# Designing a minibinder against Runella FlgN

Target, FlgN protein from Runella (possibly one domain of it): MSLSPTPSQNNTVLFWEAVLEKELVNVVALLEKKQTRLFLLRNLPFDEQTESNCRTIKFLENELSTFVGLIAVLEQLKDSYIAFSASIADKLISLSVQRDYYRKELMDLMATGGVYPS

Starting binder, 89 residues: MSDDADEESELLEAARDILELMIEFKESANKKLARAIEAIKKSGKPSKEEIERILDEDDEDYEKVIDRVSKKVNRLMRRRRRRRDDDDD

In silico complex, binder last:
Amino acid sequence: MSLSPTPSQNNTVLFWEAVLEKELVNVVALLEKKQTRLFLLRNLPFDEQTESNCRTIKFLENELSTFVGLIAVLEQLKDSYIAFSASIADKLISLSVQRDYYRKELMDLMATGGVYPS
Amino acid sequence: MSDDADEESELLEAARDILELMIEFKESANKKLARAIEAIKKSGKPSKEEIERILDEDDEDYEKVIDRVSKKVNRLMRRRRRRRDDDDD
């Protein structure tokens, strides 16, 4: 946050909320991917509803239940006013931004076949 | 010996453990992703299947860390509710 932080209860709570909000966004994004895959599998024609696809459906249903529960727990933790070092929260946010950047670059490479405009 | 002081200490320890787990994951993930990007750019031939595998592994690693975090939070929250409910002894 700042170069010479003076941590207080309010500042520490704000940094913790920012850290958890970023992780909530990431968890929700994973949940949405799983919901989309589940929707596609559930809408397969009856003759494509193999035993393997049915097992995958059940596995995804269990994962979705776990992720919904995790979101609720992370929101409870966000509300609990847990004191943290501002520098630790900043590090986590910076690492998260870097991970998003690298993942986006890989997706761009996959979509364009590695062609870069010049 | 105060239960409130013990409970606050447990919250702080759990929160630090959670942040350390997330930092460890993201440091490792960023190293893997950076190396993969560098190798692909040097080869000049990005394989769609290889990139999909890299992203899937990154998703799986994140899910494992989040599961570990969820277990820590659930255990902490169960202990807090249990202590408050057991005051009536």

The site was mostly helical. The binder's first helix ran along target Phe84, Leu92, Leu95 and Tyr102, while its second reached from target Met110 past Arg103 to Leu70. All structures and binding outcomes here come from computation rather than experiment. Each round altered the parent, the best design up to that point.

## N30D/I37Y/R80Q

N30D/I37Y/R80Q was expected to be a far weaker binder, and it could not be placed reliably on the target. Binder Asn30 had hydrogen-bonded to the backbone of target Leu95 and Arg99, and binder Ile37 had rested against target Tyr102, Glu105 and Leu106. Position 80 had no stable contact. Aspartate lacks asparagine's donor group and tyrosine adds bulk, so either may have disrupted the fit.

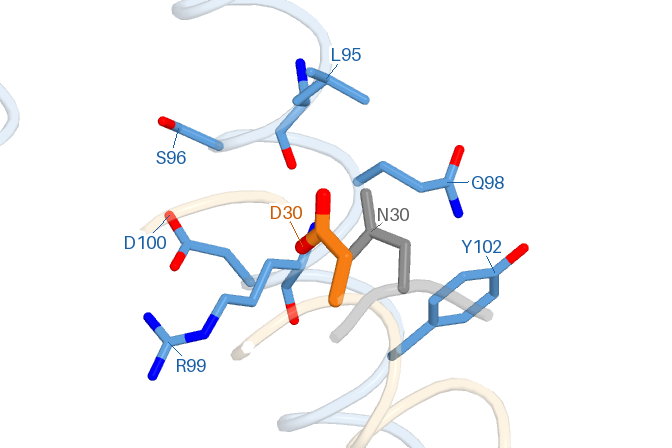
N30D near target Leu95, Arg99 and Tyr102, overlaid on the earlier pose, with the old side chain gray, the new orange and the target blue. Dashes in these pictures mark polar contacts in a single prediction; some don't hold up in repeat predictions, and the text doesn't count them.

## M22K/N30W

With M22K/N30W, the modelled interaction got much weaker, and again no dependable pose emerged. Lysine put a charge where binder Met22 had touched target Leu92, while tryptophan was probably too large for Asn30's place.

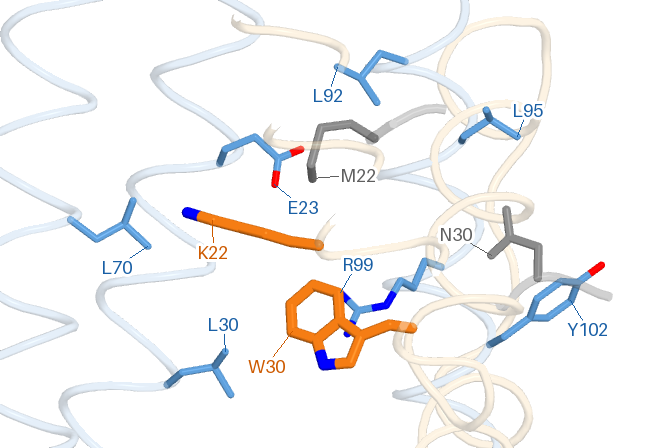
M22K/N30W overlaid on the earlier pose, near target Leu92, Leu95 and Tyr102.

## K41R/D59H

K41R/D59H was computed to be about neutral. Binder Arg41 preserved the salt bridge to target Glu105. In a shifted pose, binder His59 met target Phe59, replacing aspartate's bridges to target Lys33 and Arg103, which thus seemed dispensable. The parent stayed.

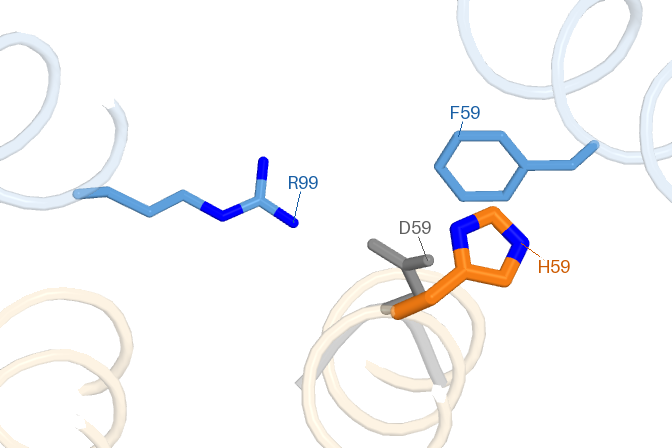
D59H with target Phe59 and Arg99, the old binder overlaid on the new pose.

## A15Q/K26Y

A15Q/K26Y was expected to be a stronger binder and became the parent. Binder Gln15 reached target Leu77 as well as Phe84. Binder Tyr26 traded lysine's salt bridge with target Glu23 for a hydrogen bond, stayed against Leu92, Leu95 and Ser96, and added Arg99. A ring with a polar tip plausibly suits this mixed surface, though either substitution could explain the gain.

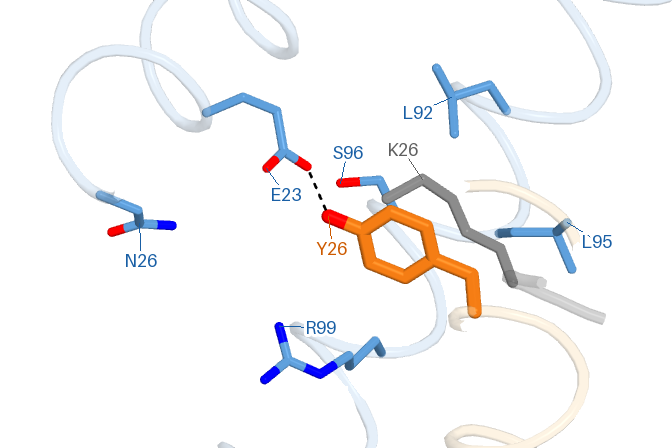
K26Y among target Glu23, Leu92, Leu95 and Arg99.

## F25Q/E63Y

The modelled interaction weakened sharply with F25Q/E63Y. Binder Phe25 had leaned on target Arg99, whereas glutamine only grazed Glu23. Binder Tyr63 kept neither glutamate's bridge to target Lys33 nor its contact with Leu30. Losing a hold on both helices may explain why the pose moved.

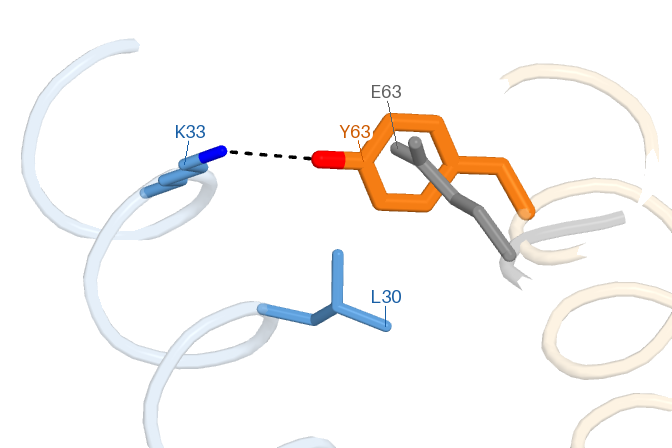
E63Y beside target Leu30 and Lys33.

## K45D/S70A

K45D/S70A was computed to be favorable, and both substitutions were carried forward. Binder loop position 45 had no lasting target contact either way. Binder Ala70 gave up serine's hydrogen bond to target Thr66 but still touched Thr66, Phe67 and Leu70. A helix-favoring methyl may suit this largely nonpolar patch, although the contacts alone do not explain the gain.

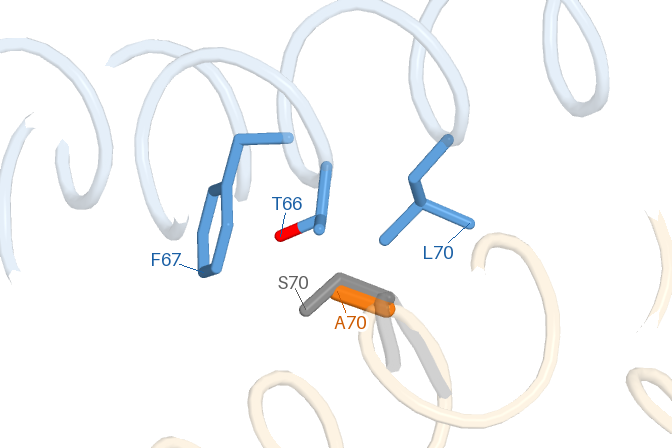
S70A against target Thr66, Phe67 and Leu70.

## Q15E/F25T

Q15E/F25T gave a weaker expected binder. Binder Glu15 retained target Leu77 but lost Phe84, perhaps because charge suits that nonpolar surface poorly. Binder Thr25 left target Arg99, and binder Tyr26 and Asn30 also lost interactions with that arginine.

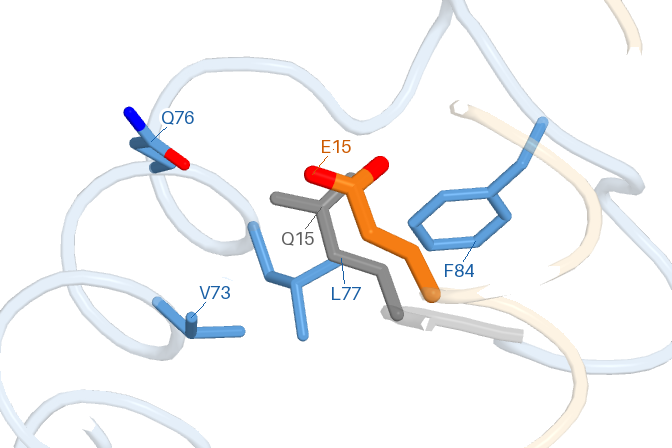
Q15E near target Leu77 and Phe84.

## L19V/I23W/D59E

L19V/I23W/D59E left the modelled interaction essentially unchanged and was not kept. Binder Val19 lost target Leu77 and Ile88 but gained Leu92, while binder Trp23 picked up Ile88, possibly compensating. Binder Glu59 only brushed target Arg103, again suggesting that the bridge from this position mattered little.

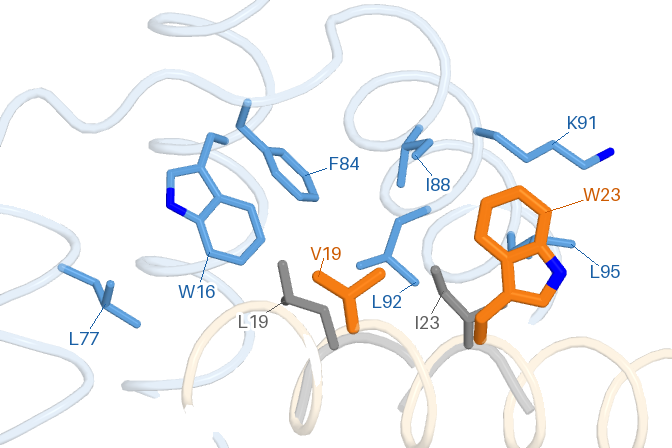
L19V/I23W among target Trp16, Phe84, Ile88 and Leu92.

## P46Y/D67E

The computed effect of P46Y/D67E was unfavorable. Binder Tyr46 reached target Leu109 and Gly113, where proline had made only glancing contact. However, binder Glu67 lost aspartate's salt bridge to target Lys34, and the pose shifted, taking binder Gln15 and Leu19 off target Leu77. The loop's gain apparently did not offset these losses.

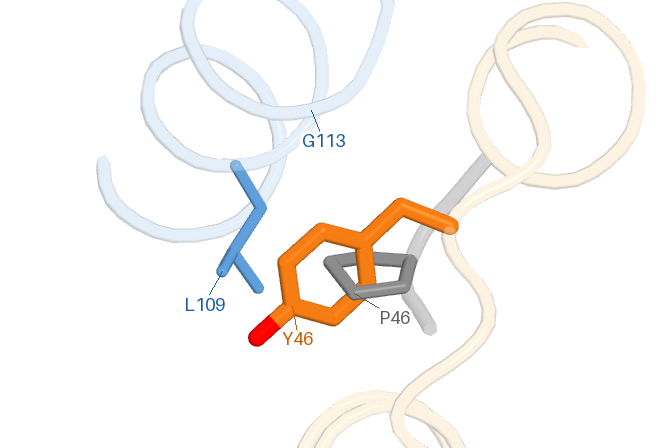
P46Y with target Leu109 and Gly113, the old binder overlaid on the new pose.

## I18A/D58Q/A70Y

I18A/D58Q/A70Y was expected to bind more weakly. Binder Ala18 lost isoleucine's contact with target Val73. Binder Gln58 hydrogen-bonded to target Arg99 in place of salt bridges to Arg99 and Arg103. In a shifted pose, binder Tyr70 lay against target Leu74 and Leu77, suggesting that alanine's site could not hold a ring.

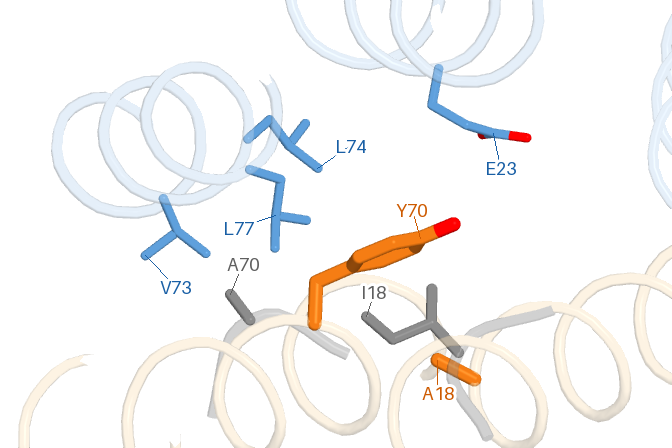
I18A/A70Y near target Val73, Leu74 and Leu77, the old binder overlaid on the new pose.

## L33Y/I66V

For L33Y/I66V, the modelled interaction got weaker. Binder Tyr33 kept target Tyr102, added Leu106 and hydrogen-bonded to Arg103. Binder Val66, though, exchanged target Leu30 and Phe67 for Leu70, and the bridges to target Lys33 and Lys34 disappeared. Isoleucine's shape may have helped seat the second helix.

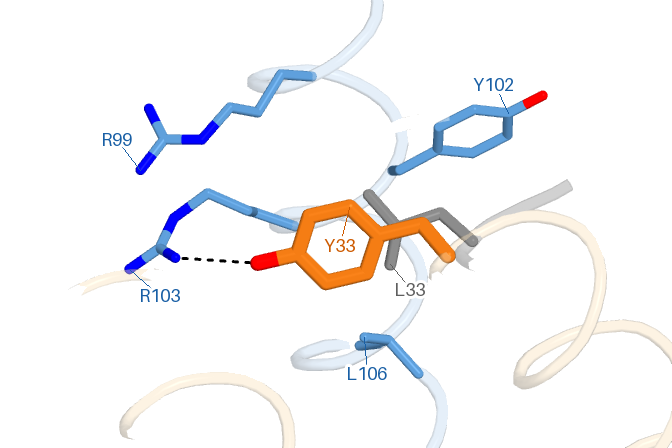
L33Y beside target Tyr102, Arg103 and Leu106.

## D4E/E52Q

D4E/E52Q made no real difference to computed binding, so the parent remained. Binder position 4 still lacked a consistent partner, and binder Gln52 only skimmed target Met110, suggesting that glutamate's contact there was minor.

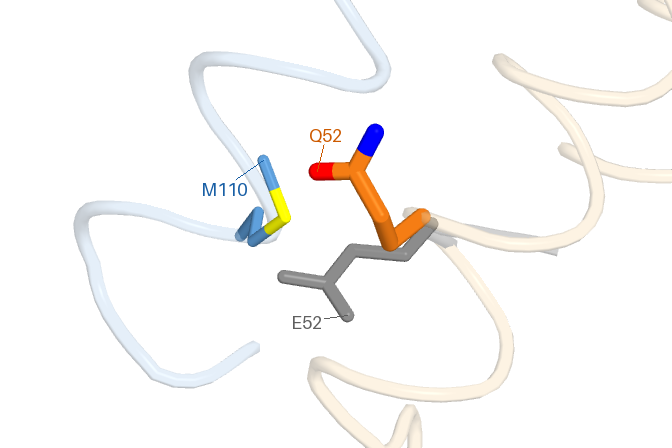
E52Q next to target Met110.

## K48R/L55R/I66L

K48R/L55R/I66L was computed to be unfavorable. Binder Arg48 still touched target Met110. Binder Arg55 replaced leucine's packing against target Arg103 and Leu106 with a Met107 contact and a probably repulsive charge near Arg103. Binder Leu66, like valine, lost target Leu30 and Phe67, and the same lysine bridges broke.

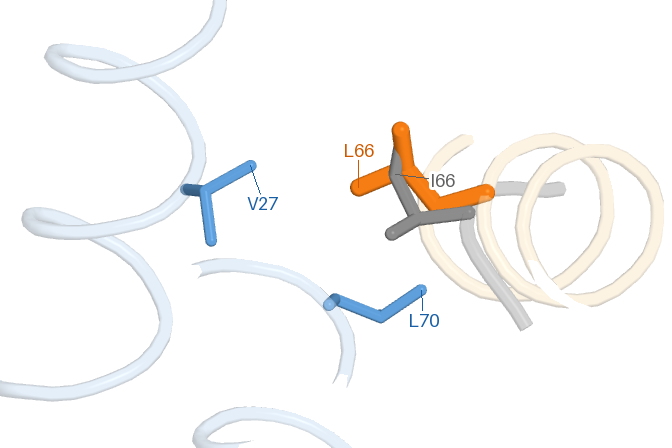
I66L with target Val27 and Leu70, the old binder overlaid on the new pose.

## F25W/N30L

F25W/N30L was expected to be a weaker binder. Binder Trp25 stayed against target Arg99. Binder Leu30 kept asparagine's neighbors but could not hydrogen-bond to the target backbone. Together with the aspartate and tryptophan variants, this suggested that the small amide mattered, although it was never replaced alone.

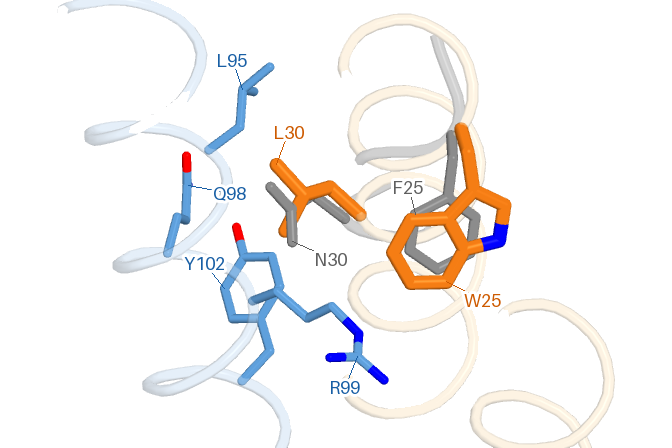
F25W/N30L near target Leu95, Gln98, Arg99 and Tyr102.

## L11Q/Y26R

Modelled binding weakened with L11Q/Y26R. Binder position 11 lost only a faint contact with target Gln76. Binder Arg26 lost tyrosine's contacts with target Glu23, Leu92 and Ser96, and brought positive charge close to Arg99. As with the original lysine, a cation seemed less suitable here than the ring.

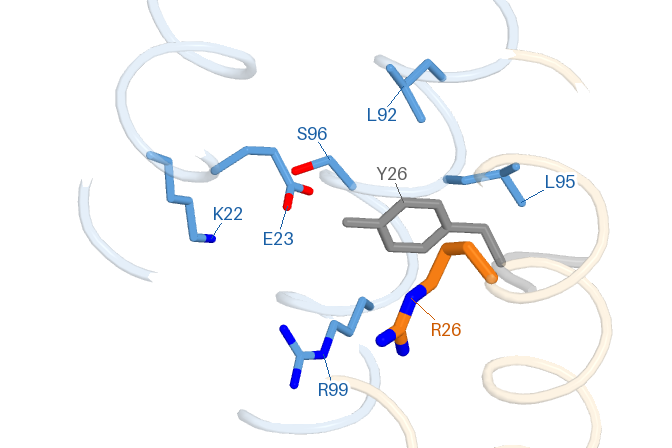
Y26R among target Glu23, Leu92, Leu95 and Arg99.

## D58E/D67Y

D58E/D67Y proved unfavorable in the computation. Binder Glu58 preserved the bridges to target Arg99 and Arg103, but binder Tyr67 exchanged the target Lys34 bridge for contact with Thr66. As in the D67E round, binder Gln15 and Leu19 left target Leu77, hinting that Asp67 helped position the binder.

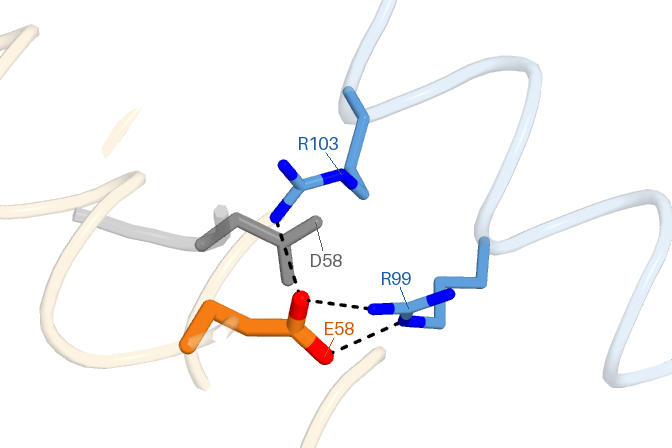
D58E with target Arg99 and Arg103.

## A14V/R35A/I40V

With A14V/R35A/I40V, the modelled interaction got stronger, and all were kept. Binder positions 14 and 35 had no persistent target contact before or after. Binder Val40 settled against target Leu109, which isoleucine had only grazed. Further away, binder Val73 gained target Gly69 and Val73, and binder Met77 gained Thr66, while binder Ala70 lost Thr66 and Leu70. A subtle reseating may explain the gain, but no substitution was isolated.

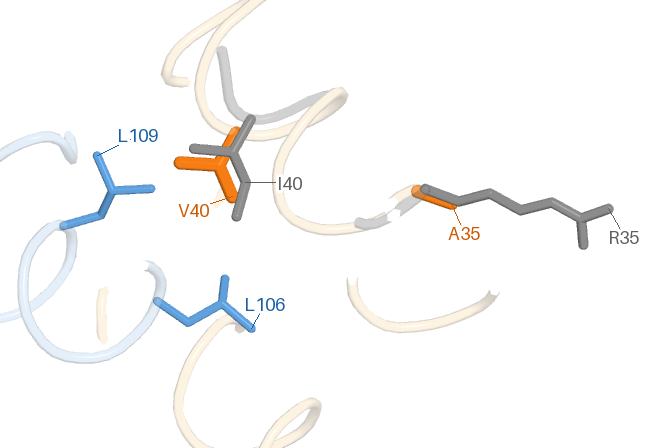
R35A/I40V with target Leu106 and Leu109.

## The final design

The best design combined A14V/A15Q/K26Y/R35A/I40V/K45D/S70A. It was expected to be a far stronger binder than the start, with a confidently predicted interface.

Final sequence: MSDDADEESELLEVQRDILELMIEFYESANKKLAAAIEAVKKSGDPSKEEIERILDEDDEDYEKVIDRVAKKVNRLMRRRRRRRDDDDD

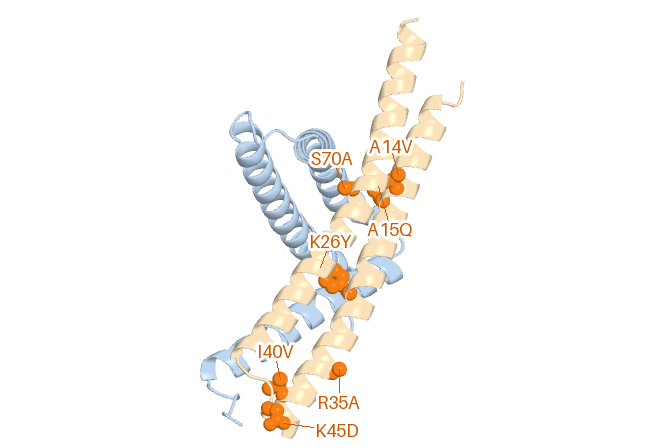
The final complex, with the target pale blue, the binder pale orange and side chains differing from the start as orange spheres.

## What the target wants

Because substitutions came in groups, these preferences are inferences. On the binder's first helix, the predictions favor neutral Gln15 and nonpolar residues at 19 and 23 along target Leu77, Phe84, Ile88 and Leu92. They also favor Phe25 against target Arg99, Tyr26 reaching target Glu23, Asn30 bonding to the target backbone, and aliphatic Ile37 and Val40 along target Leu106 and Leu109.

On the second helix, they favor Leu55 against target Leu106, Ile66 against target Val27, Leu30 and Phe67, and a small residue at 70. Binder Asp58, Glu63 and Asp67 supply acids for target Arg99/Arg103, Lys33 and Lys34, respectively. Binder positions 52 and 59 appeared tolerant.

The predictions argue against positive charge at binder positions 26 and 55, bulk at 70, and replacing Asn30, Ile66 or Asp67, even with close relatives.